# A minibinder against a bacterial putative pre-16S rRNA nuclease

Target nuclease: MKKTTKTSSHIFIGFDFGLKRIGVAIGQTITKHARPLDTIKAKSGIPDWNALTKIINKWLPDALIVGIPLHMDGTDQTISHHARQFAKSLHKRYQLPVYETDERLTTKDARERLFAQGGYQALQDGQVDRVAAQLILQNWLAAKSDKNN

Starting 92-residue minibinder: DEEREELSREYNELILRLAEEFKELIKTDPSEAFRLLKTIMFLMVFDPKVIDRRVIREVLRELEEAIKAVTDDPQFRDFYERFKKEVLELMQ

A model of the two together, with the target as the first chain:
Amino acid sequence: MKKTTKTSSHIFIGFDFGLKRIGVAIGQTITKHARPLDTIKAKSGIPDWNALTKIINKWLPDALIVGIPLHMDGTDQTISHHARQFAKSLHKRYQLPVYETDERLTTKDARERLFAQGGYQALQDGQVDRVAAQLILQNWLAAKSDKNN
Amino acid sequence: DEEREELSREYNELILRLAEEFKELIKTDPSEAFRLLKTIMFLMVFDPKVIDRRVIREVLRELEEAIKAVTDDPQFRDFYERFKKEVLELMQ
Repeated sequence: MKKTTKTSSHIFIGFDFGLKRIGVAIGQTITKHARPLDTIKAKSGIPDWNALTKIINKWLPDALIVGIPLHMDGTDQTISHHARQFAKSLHKRYQLPVYETDERLTTKDARERLFAQGGYQALQDGQVDRVAAQLILQNWLAAKSDKNN
Repeated sequence: DEEREELSREYNELILRLAEEFKELIKTDPSEAFRLLKTIMFLMVFDPKVIDRRVIREVLRELEEAIKAVTDDPQFRDFYERFKKEVLELMQ
């Protein structure tokens, strides 16, 4: 927000969807920074809705971002369909805007970053998922700033 | 290091300015004021080592005074009180 009498900013929660685990990150437009937040268990792509609702109620985000895990050629794979259904469920349950974004390579990037920091121990359950969600949201925030301001 | 100190100065200046904006905004536009409250509290929770403890204490005082003075909306008080506890824990 440039030279106005009030500052416009938004809080977003981003998701790295997986069939067994869903990584969660949070970020905001004023700093354009995202941080890992949590990892939610899932069963065949169905999240622990109680845990997810607690996160939504705690942070009260303005919108939600879901990474869609595509094939490297940009086509859908089976998990892409599950991720899009997850995005639809989020919108239906929370009545918040939900945006889908391409997440090719974010999980690989997250593993590489964590391994560089602390070897195989840094790749514990849940850590990769959270960092992947962070990267998804970070990329979204960078792209969104070009269009909102 | 110098990058950390520059970031800290920028965040401290930013959060103080946002707190001043909040005090006026809550009087005229509660919806935008609540969005701004979320932004301010989020800065303190996820970047606590970047923001000076004295600045955090001042901002919390200003937010609390403004909320108490202007609104009977439990959404403001409930959100503020939840995150105030978390901020204070992170300062320990």

The site combined target strand residues, including I11, I26 and L37, with a helix end bearing K58 and W59 and loops carrying S9, I30, L60 and D62. The binder's helix 2 lay across it, flanked by helices 1 and 4.

All structures and binding effects here are computed predictions, not measurements. Each mutant was built on, and compared with, the best design so far, called the reference.

## Helices 1 and 4

By the model's reckoning, the E21H mutant was a weaker binder than the starting design. On helix 1, E21 had hydrogen-bonded to target T7, whereas histidine found no steady partner, and binder F42 also lost touch with target G27. Glutamate's flexible reach may have suited this polar edge better.

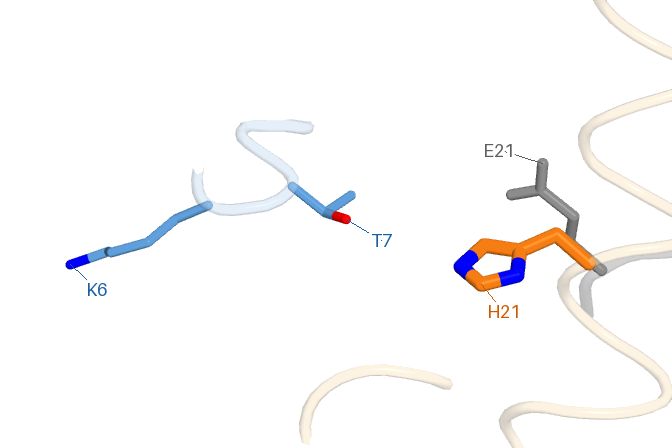
E21H near target K6 and T7, with the old side chain gray, the new one orange and target residues blue. Throughout, dashed lines are the polar contacts of just the one model drawn; only those that persist from model to model count as bonds in the text.

F79Q appeared highly detrimental to predicted binding. F79, on helix 4, had rested against target L60, and the glutamine could not be placed reliably. A polar amide is probably a poor replacement for a ring covering a leucine.

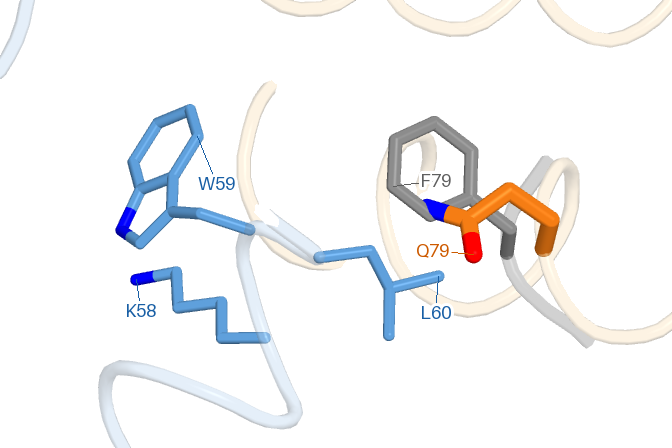
F79Q beside target K58, W59 and L60.

The L14Y substitution hurt modelled binding. Helix 1's L14 had made a hydrophobic contact with target I30. Tyrosine may have been too bulky or polar there, though its position was too uncertain to tell.

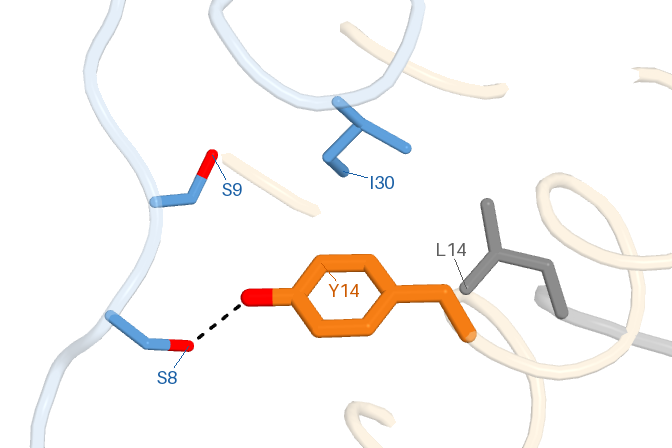
L14Y with target S8, S9 and I30.

Predicted affinity after F83W/E86R was greatly reduced. On helix 4, F83 had leaned on target K58 and W59, while E86 formed a salt bridge with that lysine. Neither replacement had a dependable placement. Charge repulsion and crowding by the larger ring are both plausible, but this mutant could not separate them.

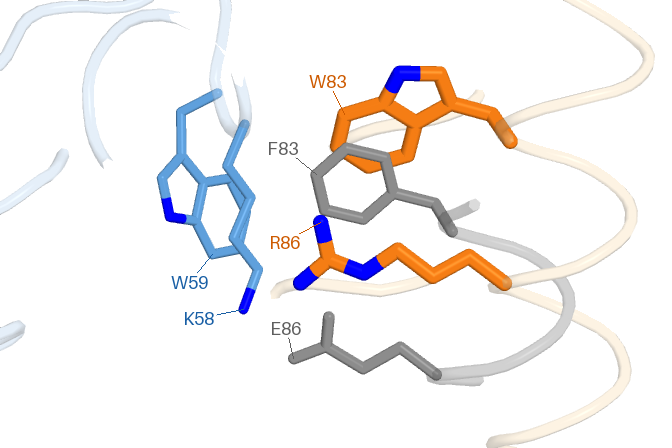
F83W/E86R next to target K58 and W59.

## Helix 2 and its surroundings

The model rated K38H/V45D a far weaker binder than the reference. On helix 2, K38 had lain against target L60, hydrogen-bonded to its backbone and formed a salt bridge with target D62, while V45 touched target W59. The new side chains' positions were unresolved. Histidine lacks lysine's reach and reliable charge, and aspartate is costly to bury, so either could have been responsible.

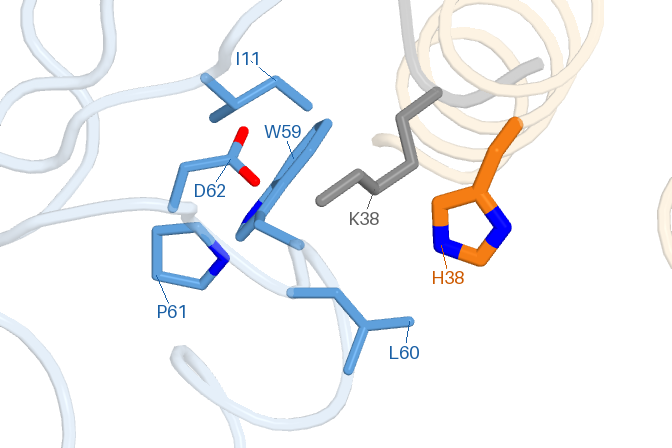
K38H among target W59, L60, P61 and D62.

F46T looked detrimental to computed binding. Helix 2's F46 had nestled among target I26, R35, L37 and W59, with a backbone hydrogen bond to that arginine. Threonine kept only the packing against target R35, suggesting it was too small for the space. Binder E21 also lost its bond to target T7.

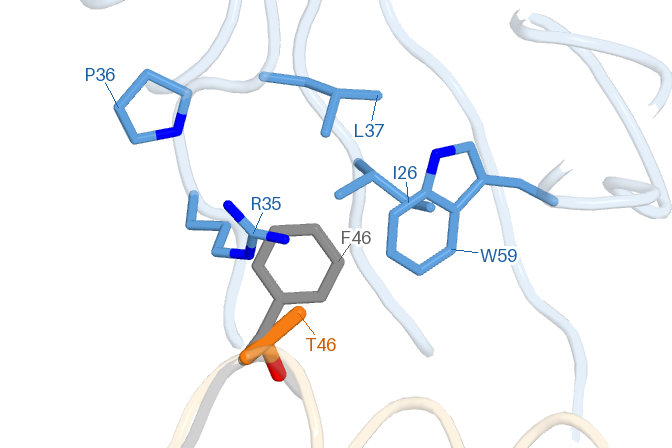
F46T amid target I26, R35, L37 and W59.

The Y11S/F46W pair was predicted to hurt binding. Y11, on helix 1, had touched target T31, and F46 had occupied the patch around target I26 and W59. With neither new residue placed confidently, the cost of shrinking one could not be separated from that of enlarging the other.

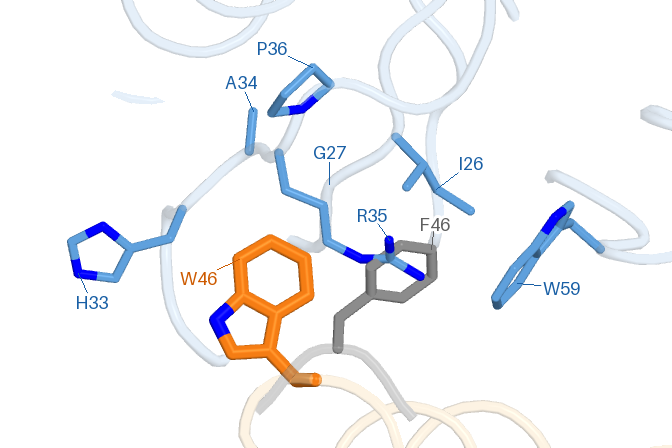
F46W near target I26, H33, R35 and W59.

Computed affinity after P30Q was greatly improved, and this mutant became the reference. Neither residue, at the start of helix 2, made steady contact with the target. Elsewhere, binder R35 gained a backbone hydrogen bond to target S9 and packing against target D62, and binder T39 reached target Q28, while binder L18 loosened from target I30. Replacing a rigid proline may have let the helix settle differently, an indirect effect that the contacts cannot establish.

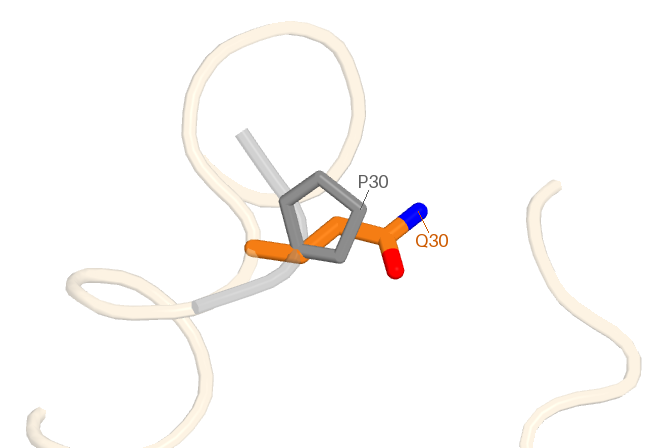
P30Q, with no target residue close enough to be drawn.

## Around target I30 and K58

In the model, L14A was a much weaker binder than the reference. Alanine on helix 1 only grazed target I30, where leucine had packed. Binder E10 and Y11 picked up contacts with target T31, but those gained with P30Q disappeared. Together with L14Y, this suggests a position suited to a medium-sized hydrophobic side chain.

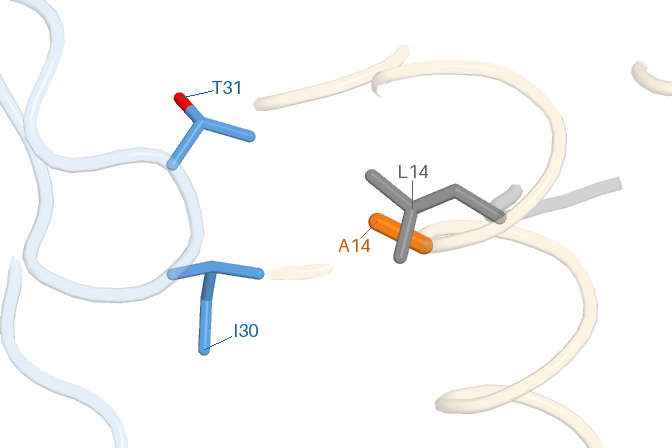
L14A beside target I30 and T31.

D29N/F83H appeared beneficial to predicted binding, and both substitutions joined P30Q in the reference. Binder loop position 29 had no steady target contact immediately before or after the change. On helix 4, H83 preserved the packing against target K58 and W59 and added a hydrogen bond to the K58 backbone, while binder R82 gained packing on the same lysine. A ring that also hydrogen-bonds is an attractive explanation, but neither substitution was tested alone.

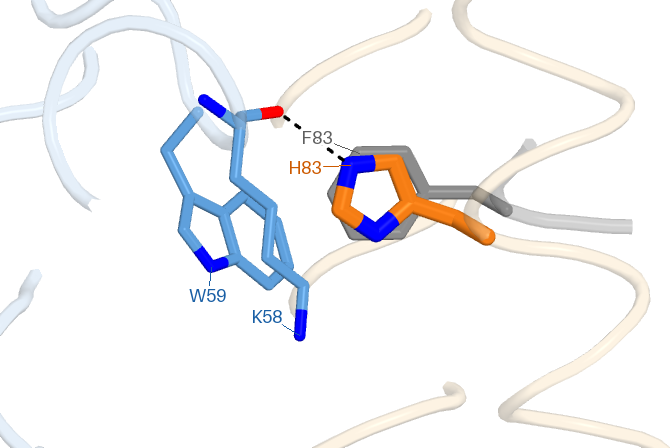
F83H against target K58 and W59.

The F46W/E86D combination badly hurt modelled binding. Tryptophan on helix 2 touched target R35 and made a backbone hydrogen bond to it, but gave up target I26, L37 and W59. On helix 4, the shorter D86 retained the salt bridge to target K58. Lost hydrophobic packing seems the likelier cause, and new contacts from binder L18, E21 and R82 evidently did not compensate.

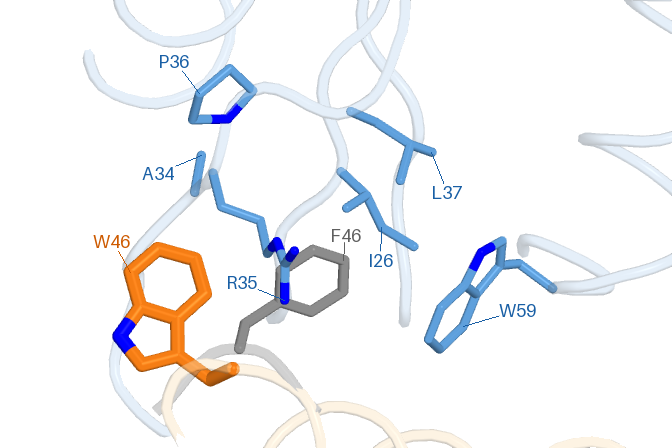
F46W with target I26, R35, L37 and W59.

Expected affinity after L18R/T39N fell sharply. Helix 1's L18 had only brushed target I30, whereas helix 2's T39 had hydrogen-bonded to target S9 and fitted against target Q28 and I30. The model left both replacements poorly defined. Asparagine may not reproduce threonine's compact mix of hydroxyl and methyl groups, although the new arginine could also have interfered.

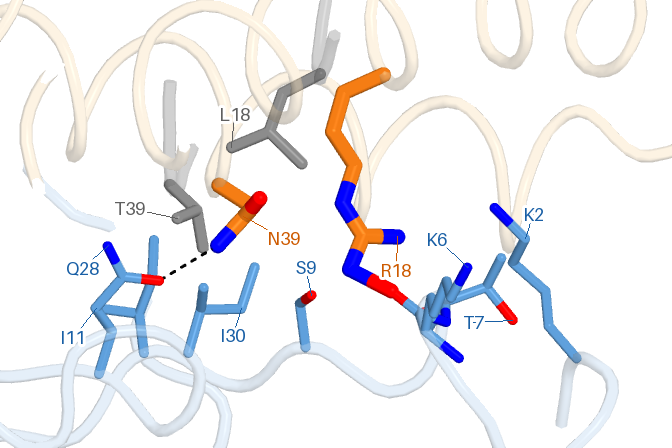
L18R/T39N near target S9, Q28 and I30.

## The target's strands and adjoining loops

The model judged Y11M about as good a binder as the reference, and it was not carried forward. In this reference, Y11 on helix 1 hydrogen-bonded to target H33, while methionine made no lasting contact. That bond apparently added little, perhaps because water could satisfy the same groups.

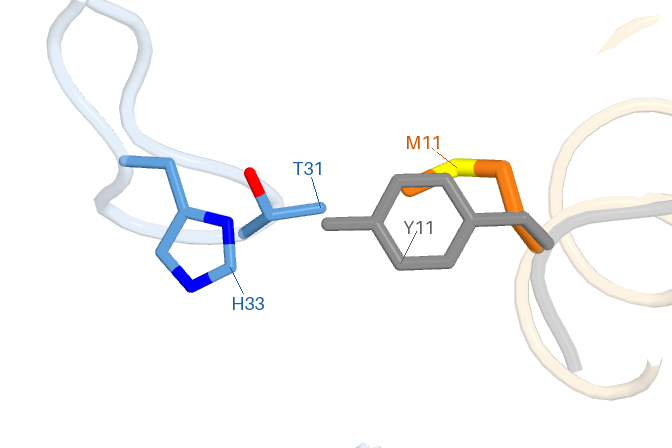
Y11M alongside target T31 and H33.

R35Y/F46V appeared strongly detrimental to computed binding. On helix 2, Y35 touched target H10 and D62 but lost the arginine's packing and backbone hydrogen bond with target S9. V46 still reached target R35 and W59, but not I26 or L37. Binder T39 also slipped off target I30, so the damage may have had several sources.

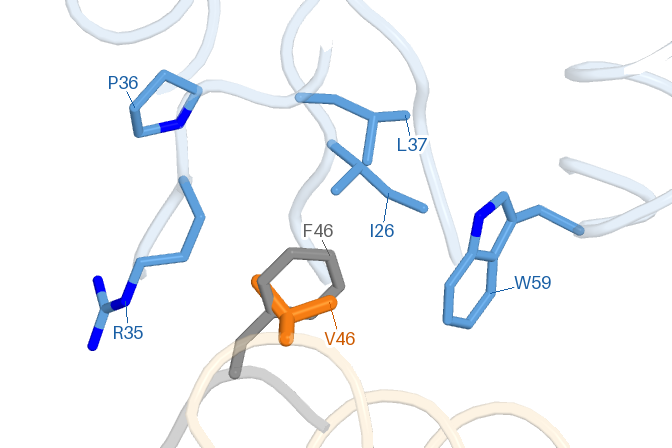
F46V among target I26, R35, L37 and W59.

The L18Y/L36P substitutions severely hurt predicted binding. Y18 on helix 1 sat against target I30 more firmly than leucine had, while P36 on helix 2 lost a marginal contact with target S9. Binder R35 and T39 rearranged, losing their packing on target D62 and Q28, respectively. Proline cannot donate a backbone hydrogen bond and may have distorted the helix, though its effect was not isolated.

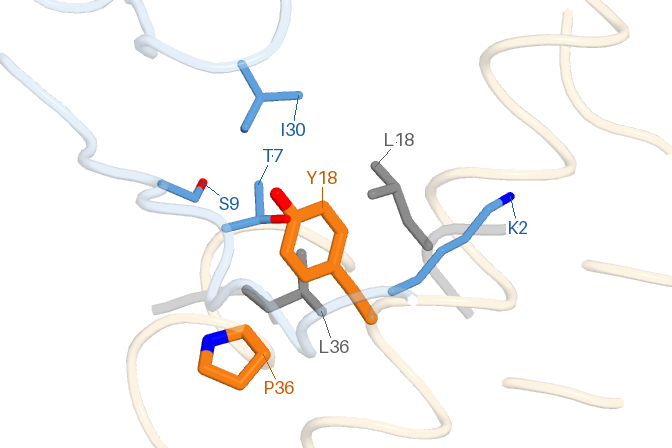
L18Y/L36P with target K2, T7, S9 and I30.

Modelled affinity after F42H was reduced. In helix 2, histidine kept phenylalanine's contacts with target I11, I26 and Q28, but not G27 or W59. Binder R35 also lost its backbone bond to target S9. This largely nonpolar surface probably preferred the larger, more hydrophobic ring.

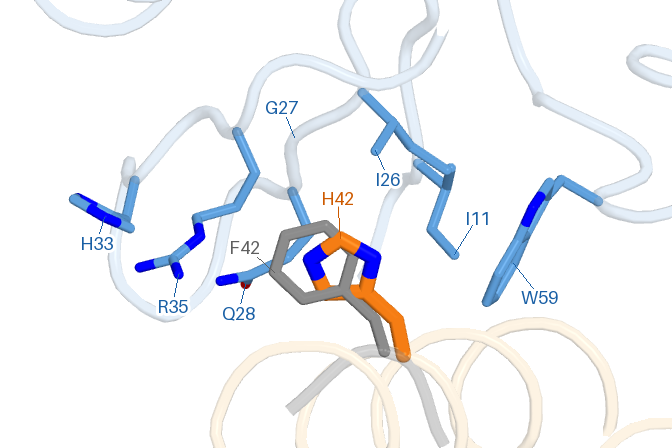
F42H amid target I11, I26, G27, Q28 and W59.

By the model's estimate, F46W alone was a far weaker binder than the reference. Tryptophan on helix 2 lay against target H33, A34 and R35, leaving behind target I26, L37 and W59, and binder R82 lost its packing on target K58. The larger ring apparently could not fit where phenylalanine had, consistent with both earlier mutants containing it.

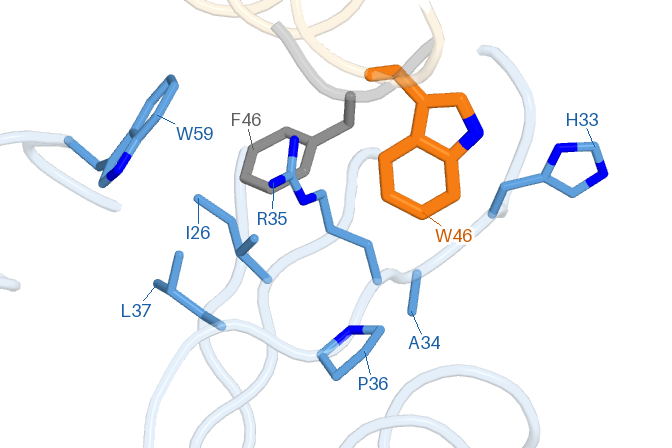
F46W beside target I26, H33, A34, R35, L37 and W59.

## The whole interface

The best design carried D29N/P30Q/F83H. It was predicted to bind far better than the start, with a confidently modelled interface.

Final sequence: DEEREELSREYNELILRLAEEFKELIKTNQSEAFRLLKTIMFLMVFDPKVIDRRVIREVLRELEEAIKAVTDDPQFRDFYERHKKEVLELMQ

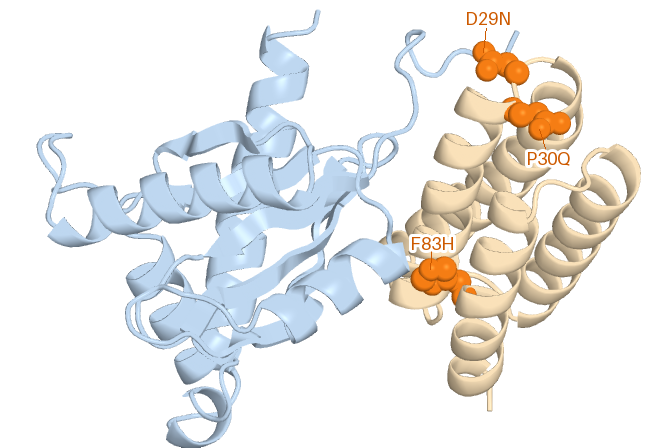
The final complex, with the target pale blue, the binder pale orange and the D29N/P30Q/F83H side chains as orange spheres.

The predictions favor a hydrophobic center on helix 2, with F42 and F46 covering target I11, I26, L37 and W59. Phenylalanine did better than histidine at 42, and better than either threonine or tryptophan at 46. On the flanks, they favor leucine at binder position 14 against target I30 and a hydrophobic ring at 79 near target W59 and L60.

Around that center, the favored design paired binder K38 with target D62, binder E86 with target K58, and binder R35 and T39 with target S9, although these positions were only changed alongside others. Glutamine was preferred to proline at binder position 30, and histidine at 83 was favored together with asparagine at 29. Binder position 11 tolerated methionine.

The predictions argue against resizing the binder's side chains at 14 and 46 or making 42 and 79 polar. More tentatively, they discourage a positive charge facing target K58, an acid against target W59 and a proline within helix 2.